# Mutational analysis of an antibody Fv against a GNAT family N-acetyltransferase

Target, a GNAT family N-acetyltransferase: MDRRALHAALVEARIPGGYYRIEGVHEPAPTPPDFLFVRRSGDTGWETGAFERGAYEVIARHPDEATACAHLLSLLV

Starting Fv, with heavy (HC) and light (LC) chains each numbered sequentially: VH: QVQLVQSGAEVKKPGASVKVSCKAFGYTSDDLGIHWVRQAPGQGLEWVGWIFLDNGVTNYAQKFQGRVTMTRDTSISTAYMELSRLRSDDTAVYYCARPRGILRGFGIWGQGTMVTVSS VL: DIQMTQSPSSVSASVGDRVTIACRASESISDLFNWYQQRPGKAPQLLIYAGNRLDSGVPSRFSGSGSGTDFTLTINSLQPEDFATYYCQQRHLMLSTFGGGTKLEIK

Predicted starting complex, target first:
Amino acid sequence: MDRRALHAALVEARIPGGYYRIEGVHEPAPTPPDFLFVRRSGDTGWETGAFERGAYEVIARHPDEATACAHLLSLLV
Amino acid sequence: QVQLVQSGAEVKKPGASVKVSCKAFGYTSDDLGIHWVRQAPGQGLEWVGWIFLDNGVTNYAQKFQGRVTMTRDTSISTAYMELSRLRSDDTAVYYCARPRGILRGFGIWGQGTMVTVSS
Amino acid sequence: DIQMTQSPSSVSASVGDRVTIACRASESISDLFNWYQQRPGKAPQLLIYAGNRLDSGVPSRFSGSGSGTDFTLTINSLQPEDFATYYCQQRHLMLSTFGGGTKLEIK
């Protein structure tokens, strides 16, 4: 599962688009106050986490995009 | 601080409907939705559903599909839960609640509204 | 639908004891898993969110652990104010399910 497939799955599940941010695929503007995210971390890594009242909190680090996307899907669906 | 204040107790007959209100004070621009949870006397907590205040999108527990309607009036920061075709086993305290953040559980609860359904 | 089975349904313990409460999901779930305390006549209060994180102001004698299908709440060195009913909760943004509750009685 890549980020585009993740976005399609979240839309199919009717998750409101303001609850998540998928770097490079779905980046709501203006920035919502609270959301879960998947993003690149460094050169090769990936992170899933939350943005909450102006602060980022990393939930997990992942070796590849597929693992990170699966994790964000599991937090939302 | 955000505070949720609910409408007063209701006594209803079977077959009637009840509408409970939940007004938010200390509102922020964050919309994490309003959740409804009920608790029958001596029983556990039961999630009923939720509504986003900004766009009115709802999601209900399957048990309540077809009998519950959640609405809102954003001009007064108020959510409503209406339960129709009441039965005696709908007797419960009905709470509204919201999370303090996406990862957090329900940290803000209303005081509860007792709904008694008696024949 | 996900079912949350909470055990035991009640437990009696003495001040100073360690108490463990378990919750089992009918299928593997995310770590968006919460624990609540409810005192008689009061609304529930959040204790633990995201599996193991203490809510603000919650004493450190409370802890949460587990993943997948099996989650636990542990109270170390039980205090008189811990007399209450405890609920687990599975939470997705769109859906939620509570466990049946565990009544903790001080012996």

All structures and outcomes described here are computed predictions, not measurements, and real binding may differ.

## Mutant 1

HC G33V + HC G101D + LC L32Y enlarges three residues whose contacts are unknown, since the starting design cannot be placed reliably on the target. For binding, the combination is predicted to be harmful. Its placement is also uncertain, leaving the result unexplained.

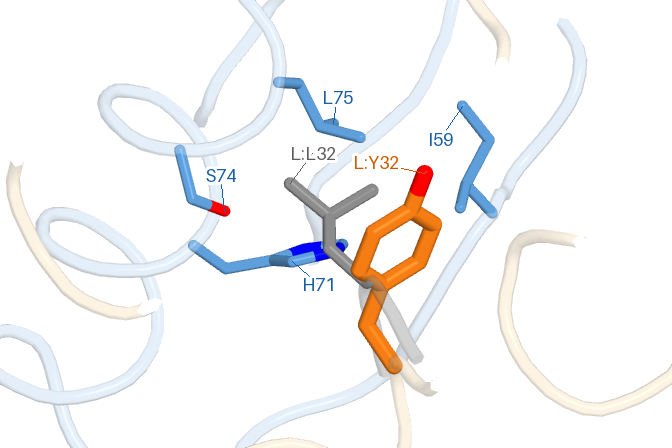
LC L32Y near target I59, H71, S74 and L75, with the old side chain superimposed in gray, the new one in orange and target residues in blue. Each close-up shows one of several predicted models, with close polar atoms joined by dashes; the text follows the consensus of the predictions, so the two can differ.

## Mutant 2

HC W50Y + HC R104Y + LC L93F introduces different aromatic residues at positions without established contacts. Binding is expected to decrease relative to the running best. No dependable binding mode emerges to show why.

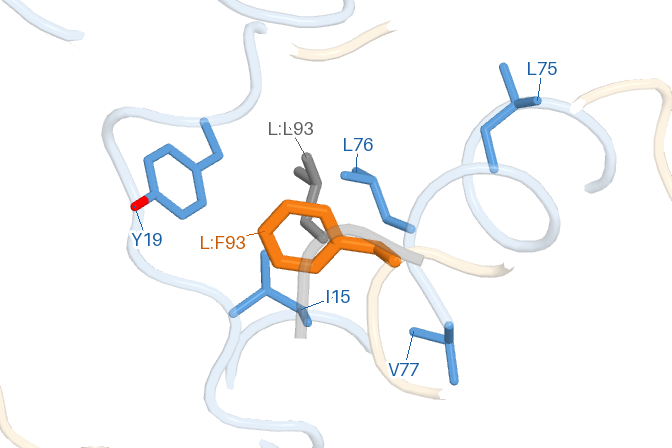
LC L93F near target I15, Y19, L75, L76 and V77.

## Mutant 3

HC D31W + HC R104E + LC R53T removes two charges and reverses another, all with unknown partners. The mutant is modelled as a poorer binder. Its interface remains undefined, and no single mutation can be blamed.

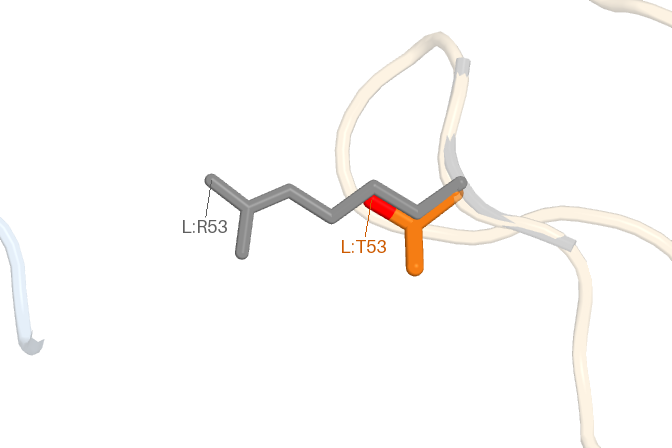
LC R53T, with no target residue close enough to draw.

## Mutant 4

HC I102G removes a hydrophobic CDR-H3 side chain whose contacts are unresolved. In the prediction, this seems to hurt binding. Lost nonpolar surface or greater loop flexibility could be responsible, but there is no reliable complex to check.

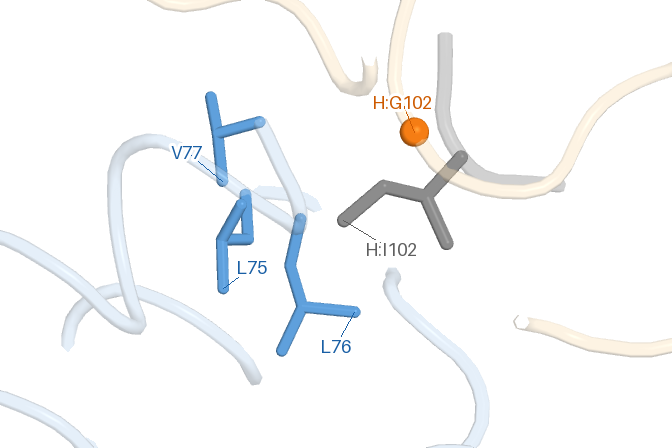
HC I102G superimposed near target L75, L76 and V77.

## Mutant 5

HC L32R replaces a CDR-H1 leucine with no assigned partners. The mutation is predicted to be inconsequential and is not kept. The arginine forms a salt bridge with target D34, hydrogen-bonds to the target G18 backbone and lies against target Y19 and P33. Plausible contacts alone evidently do not ensure a gain.

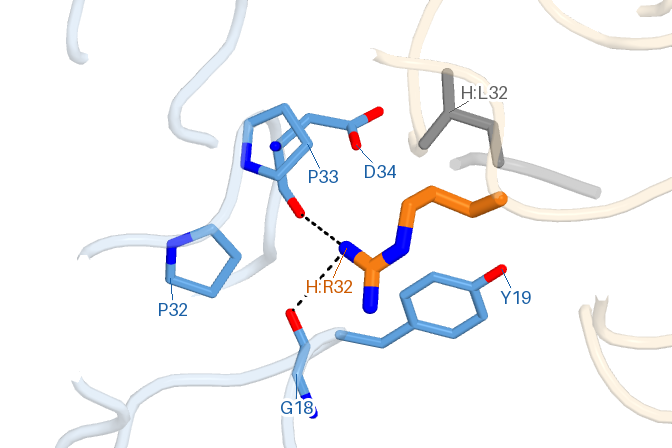
HC L32R near target G18, Y19, P33 and D34.

## Mutant 6

HC F52Y adds a hydroxyl to a CDR-H2 ring of uncertain placement. Binding is expected to stay level, and the starting design remains the running best. The tyrosine rests against target P16 and Y19 without an evident hydrogen bond, so the hydroxyl may add little.

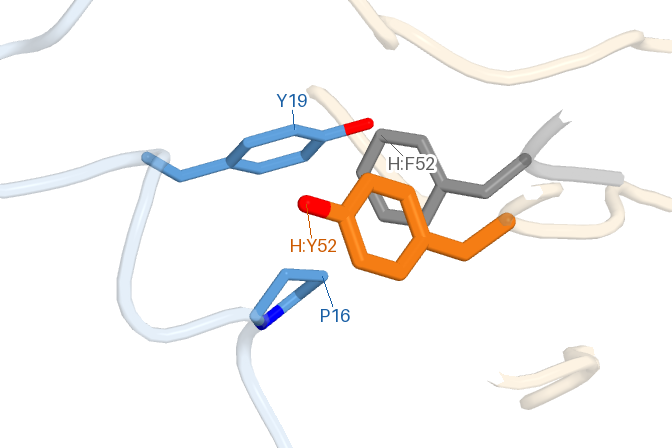
HC F52Y near target P16 and Y19.

## Mutant 7

HC L32Y + HC I102V + LC S30G alters three loops whose starting contacts are undetermined. The result is a poorer predicted binder than the running best. Its orientation is too uncertain to suggest a cause.

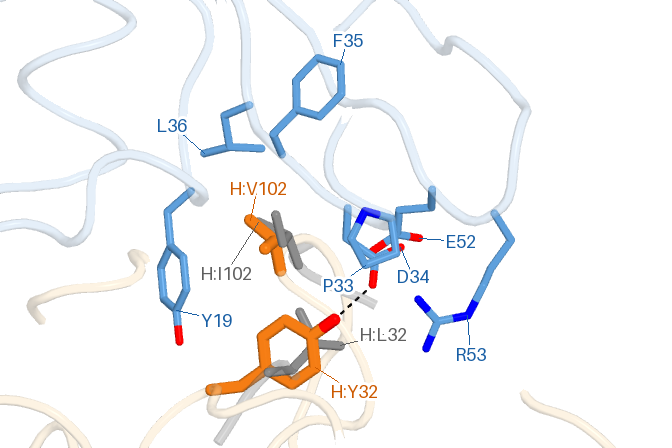
HC L32Y + HC I102V near target Y19, D34, F35, L36 and E52.

## Mutant 8

HC F52Y + LC H92T + LC L95R joins the CDR-H2 tyrosine to two CDR-L3 mutations, again without known prior contacts. The combination seems to help predicted binding greatly and becomes the running best.

HC Y52 meets target P16 and Y19. LC T92 fits against target L75, L76 and V77, while LC R95 hydrogen-bonds to the target V77 backbone. Compact threonine may suit this nonpolar patch better than histidine, and arginine supplies a donor that leucine lacks. Because HC F52Y alone is neutral, at least one LC mutation appears necessary, although their contributions cannot be separated.

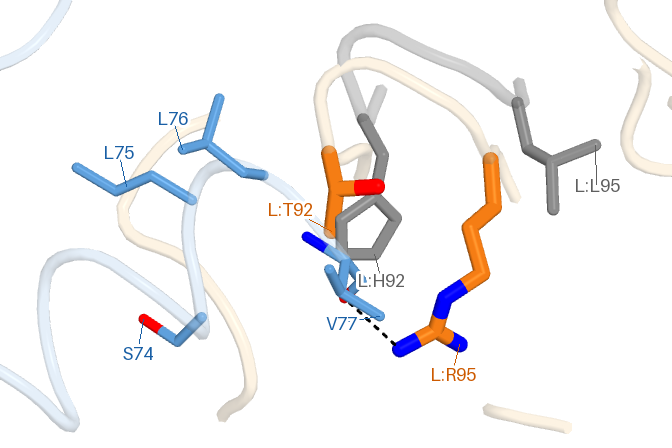
LC H92T + LC L95R near target S74, L75, L76 and V77.

## Mutant 9

In HC I102P + LC L32P + LC T92D, the outgoing isoleucine contacts target Y19, D34, F35 and L36, the leucine grazes target L75, and the threonine covers target L75 to V77. The combination is predicted to be severely harmful. The Fv can no longer be placed reliably. The prolines may distort their loops, and aspartate probably suits the nonpolar patch poorly.

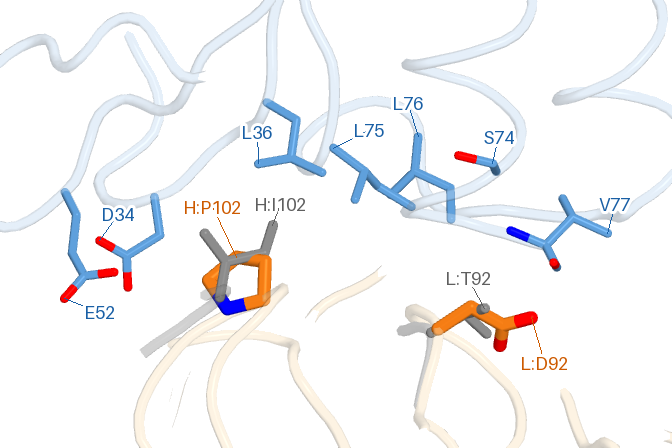
HC I102P + LC T92D superimposed on the earlier complex near target D34, L36, L75, L76 and V77.

## Mutant 10

HC Y52R replaces the ring lying against target P16 and Y19. Binding is expected to decrease sharply. Arginine keeps both neighbours and hydrogen-bonds to target Y19, but LC T92 loses target L76 and LC M94 loses target V77. A flat aromatic ring may seat the whole Fv better than a flexible cation.

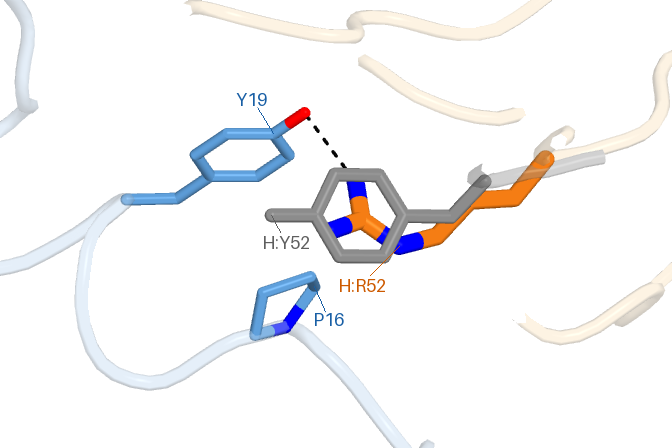
HC Y52R near target P16 and Y19.

## Mutant 11

HC G101S adds a side chain where glycine only brushes target D34 and E52. The mutant is modelled as an equivalent binder and is not retained. Serine contacts and hydrogen-bonds to target E52, perhaps merely repaying the cost of displacing water.

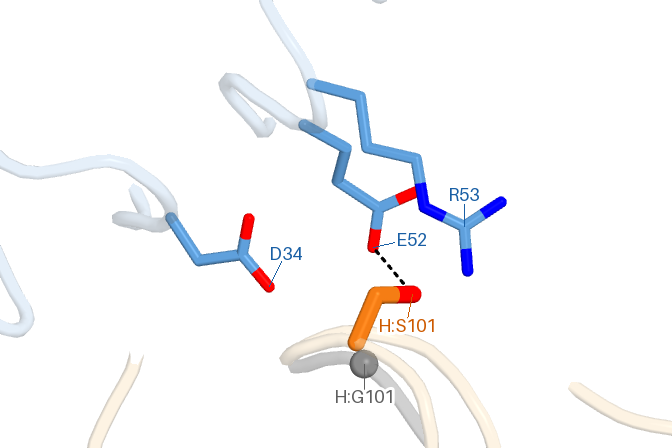
HC G101S near target D34, E52 and R53.

## Mutant 12

LC R53A truncates the CDR-L2 arginine that forms a salt bridge with target E57. This seems to hurt computed binding. Alanine makes no lasting contact, the salt bridge from HC R104 to target E52 disappears, and LC M94 loses target V77. The original charge pair probably helps hold the wider interface in register.

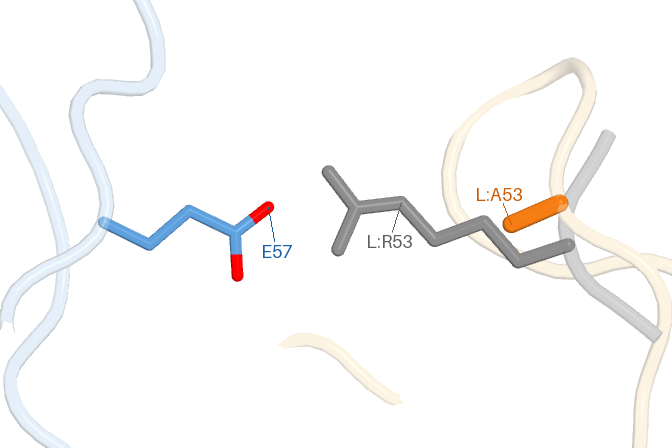
LC R53A near target E57.

## Mutant 13

In HC S29D + HC D31R + HC G101T, the original serine skims target P33, the aspartate backbone hydrogen-bonds to target Y19, and the glycine borders target D34 and E52. The set is predicted to be inconsequential and is not kept. HC R31 preserves the backbone bond and reaches target P33, while HC T101 hydrogen-bonds to target E52. These positions appear tolerant, although opposing effects could cancel.

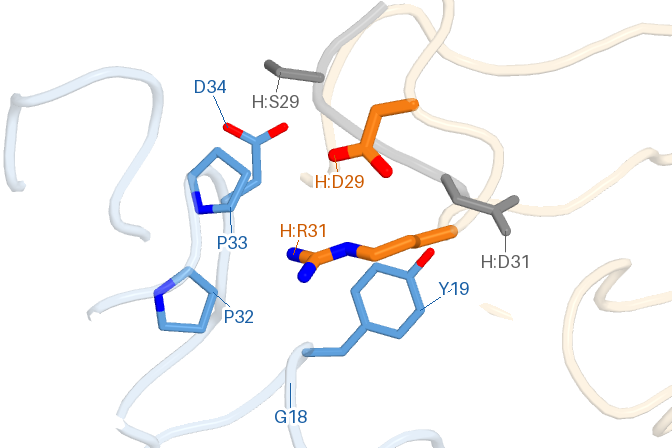
HC S29D + HC D31R near target Y19, P33 and D34.

## Mutant 14

LC L93I reshapes a residue that touches target Y19 and L76 and shares a backbone-to-backbone hydrogen bond with target L75. Binding is expected to increase, making this the running best. Isoleucine keeps those contacts, and the HC I102 backbone gains a hydrogen bond to target D34. Branching nearer the backbone may steady CDR-L3, though the unchanged local contacts do not establish this.

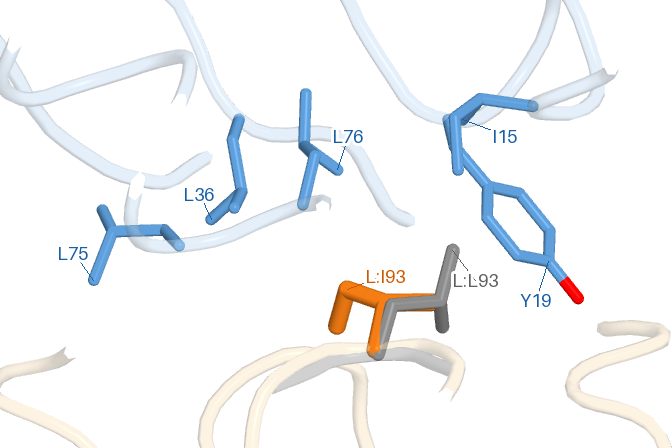
LC L93I near target I15, Y19, L36, L75 and L76.

## Mutant 15

HC L103Y enlarges a CDR-H3 residue nestled against target L36, A50 and I59. The mutant is a better predicted binder and is carried forward. Tyrosine retains these partners and extends to target L75. The backbones of HC I102 and Y103 now hydrogen-bond to target E52, and the HC I102 bond to target D34 is lost. The ring probably fills this hydrophobic site more completely.

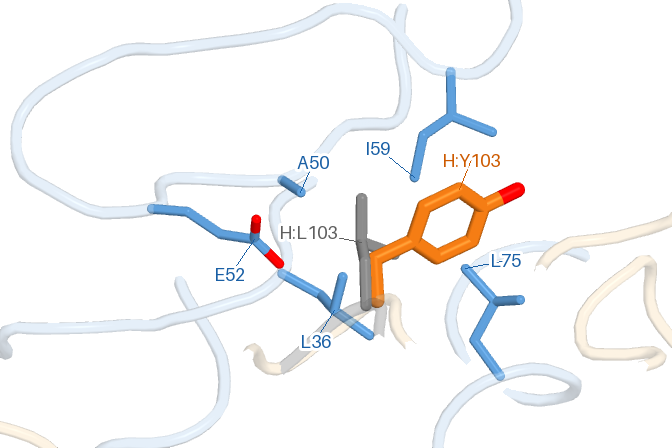
HC L103Y near target L36, A50, E52, I59 and L75.

## Mutant 16

HC S29F + HC I102P + HC Y103L changes a serine at the edge of target P33 and both residues whose backbones bond to target E52. This seems to hurt modelled binding badly. HC F29 finds no stable partner, HC P102 loses target Y19, HC L103 loses target L75, and both backbone bonds vanish. Proline's lack of an amide hydrogen and the reversal of the favorable tyrosine mutation may both contribute.

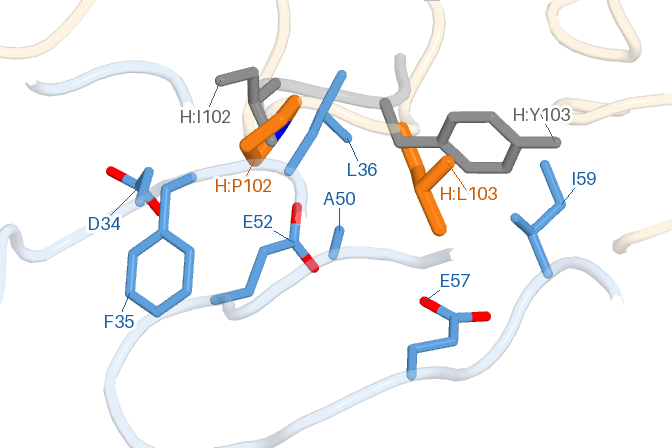
HC I102P + HC Y103L near target D34, L36, A50, E52 and I59.

## Mutant 17

LC S30N lengthens a CDR-L1 residue in marginal contact with target S74 and L75. The mutation is predicted to be inconsequential and is not adopted. Asparagine lies against both and hydrogen-bonds to the target S74 backbone. Elsewhere, HC D30 gains a salt bridge to target R53 while HC I102 loses packing against target E52, so gains and losses may balance.

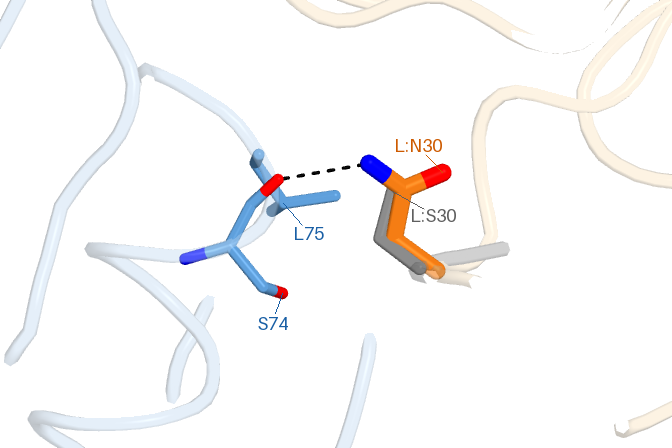
LC S30N near target S74 and L75.

## Final design and target preferences

The best design carries HC F52Y + HC L103Y + LC H92T + LC L93I + LC L95R and is predicted to bind far better than the start.

Final Fv: VH: QVQLVQSGAEVKKPGASVKVSCKAFGYTSDDLGIHWVRQAPGQGLEWVGWIYLDNGVTNYAQKFQGRVTMTRDTSISTAYMELSRLRSDDTAVYYCARPRGIYRGFGIWGQGTMVTVSS VL: DIQMTQSPSSVSASVGDRVTIACRASESISDLFNWYQQRPGKAPQLLIYAGNRLDSGVPSRFSGSGSGTDFTLTINSLQPEDFATYYCQQRTIMRSTFGGGTKLEIK

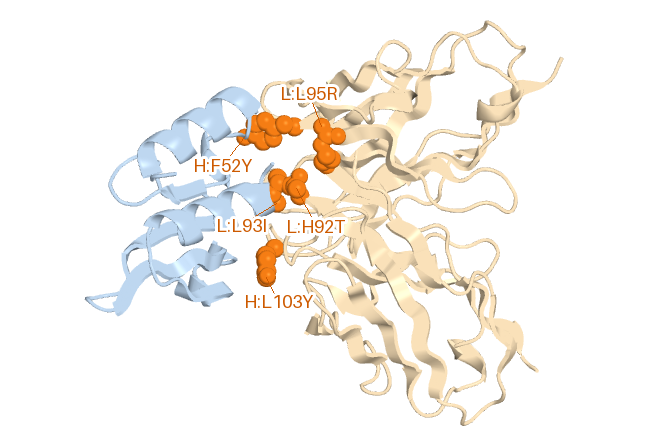
The final complex, with the target in pale blue, the Fv in pale orange and mutated side chains as orange spheres.

The predictions favor a largely hydrophobic interface. Aromatic HC W50 and Y52 cover target P16 and Y19. HC I102 spans target Y19 and D34 to L36, while tyrosine at HC 103 reaches target L36, A50, I59 and L75, with both backbones bonding to target E52. Around target L75 to V77, the favored residues are β-branched LC T92 and I93, with LC R95 supported only as part of a combination. At LC 53 and HC 104, arginines complement target E57 and E52, respectively.

The predictions disfavor arginine at HC 52 and truncation of HC I102 or LC R53. Proline at HC 102 or LC 32 and aspartate at LC 92 are also suspect, although they appear only in combinations. Extra polar contacts from HC 32, HC 101 or LC 30 bring no clear predicted benefit.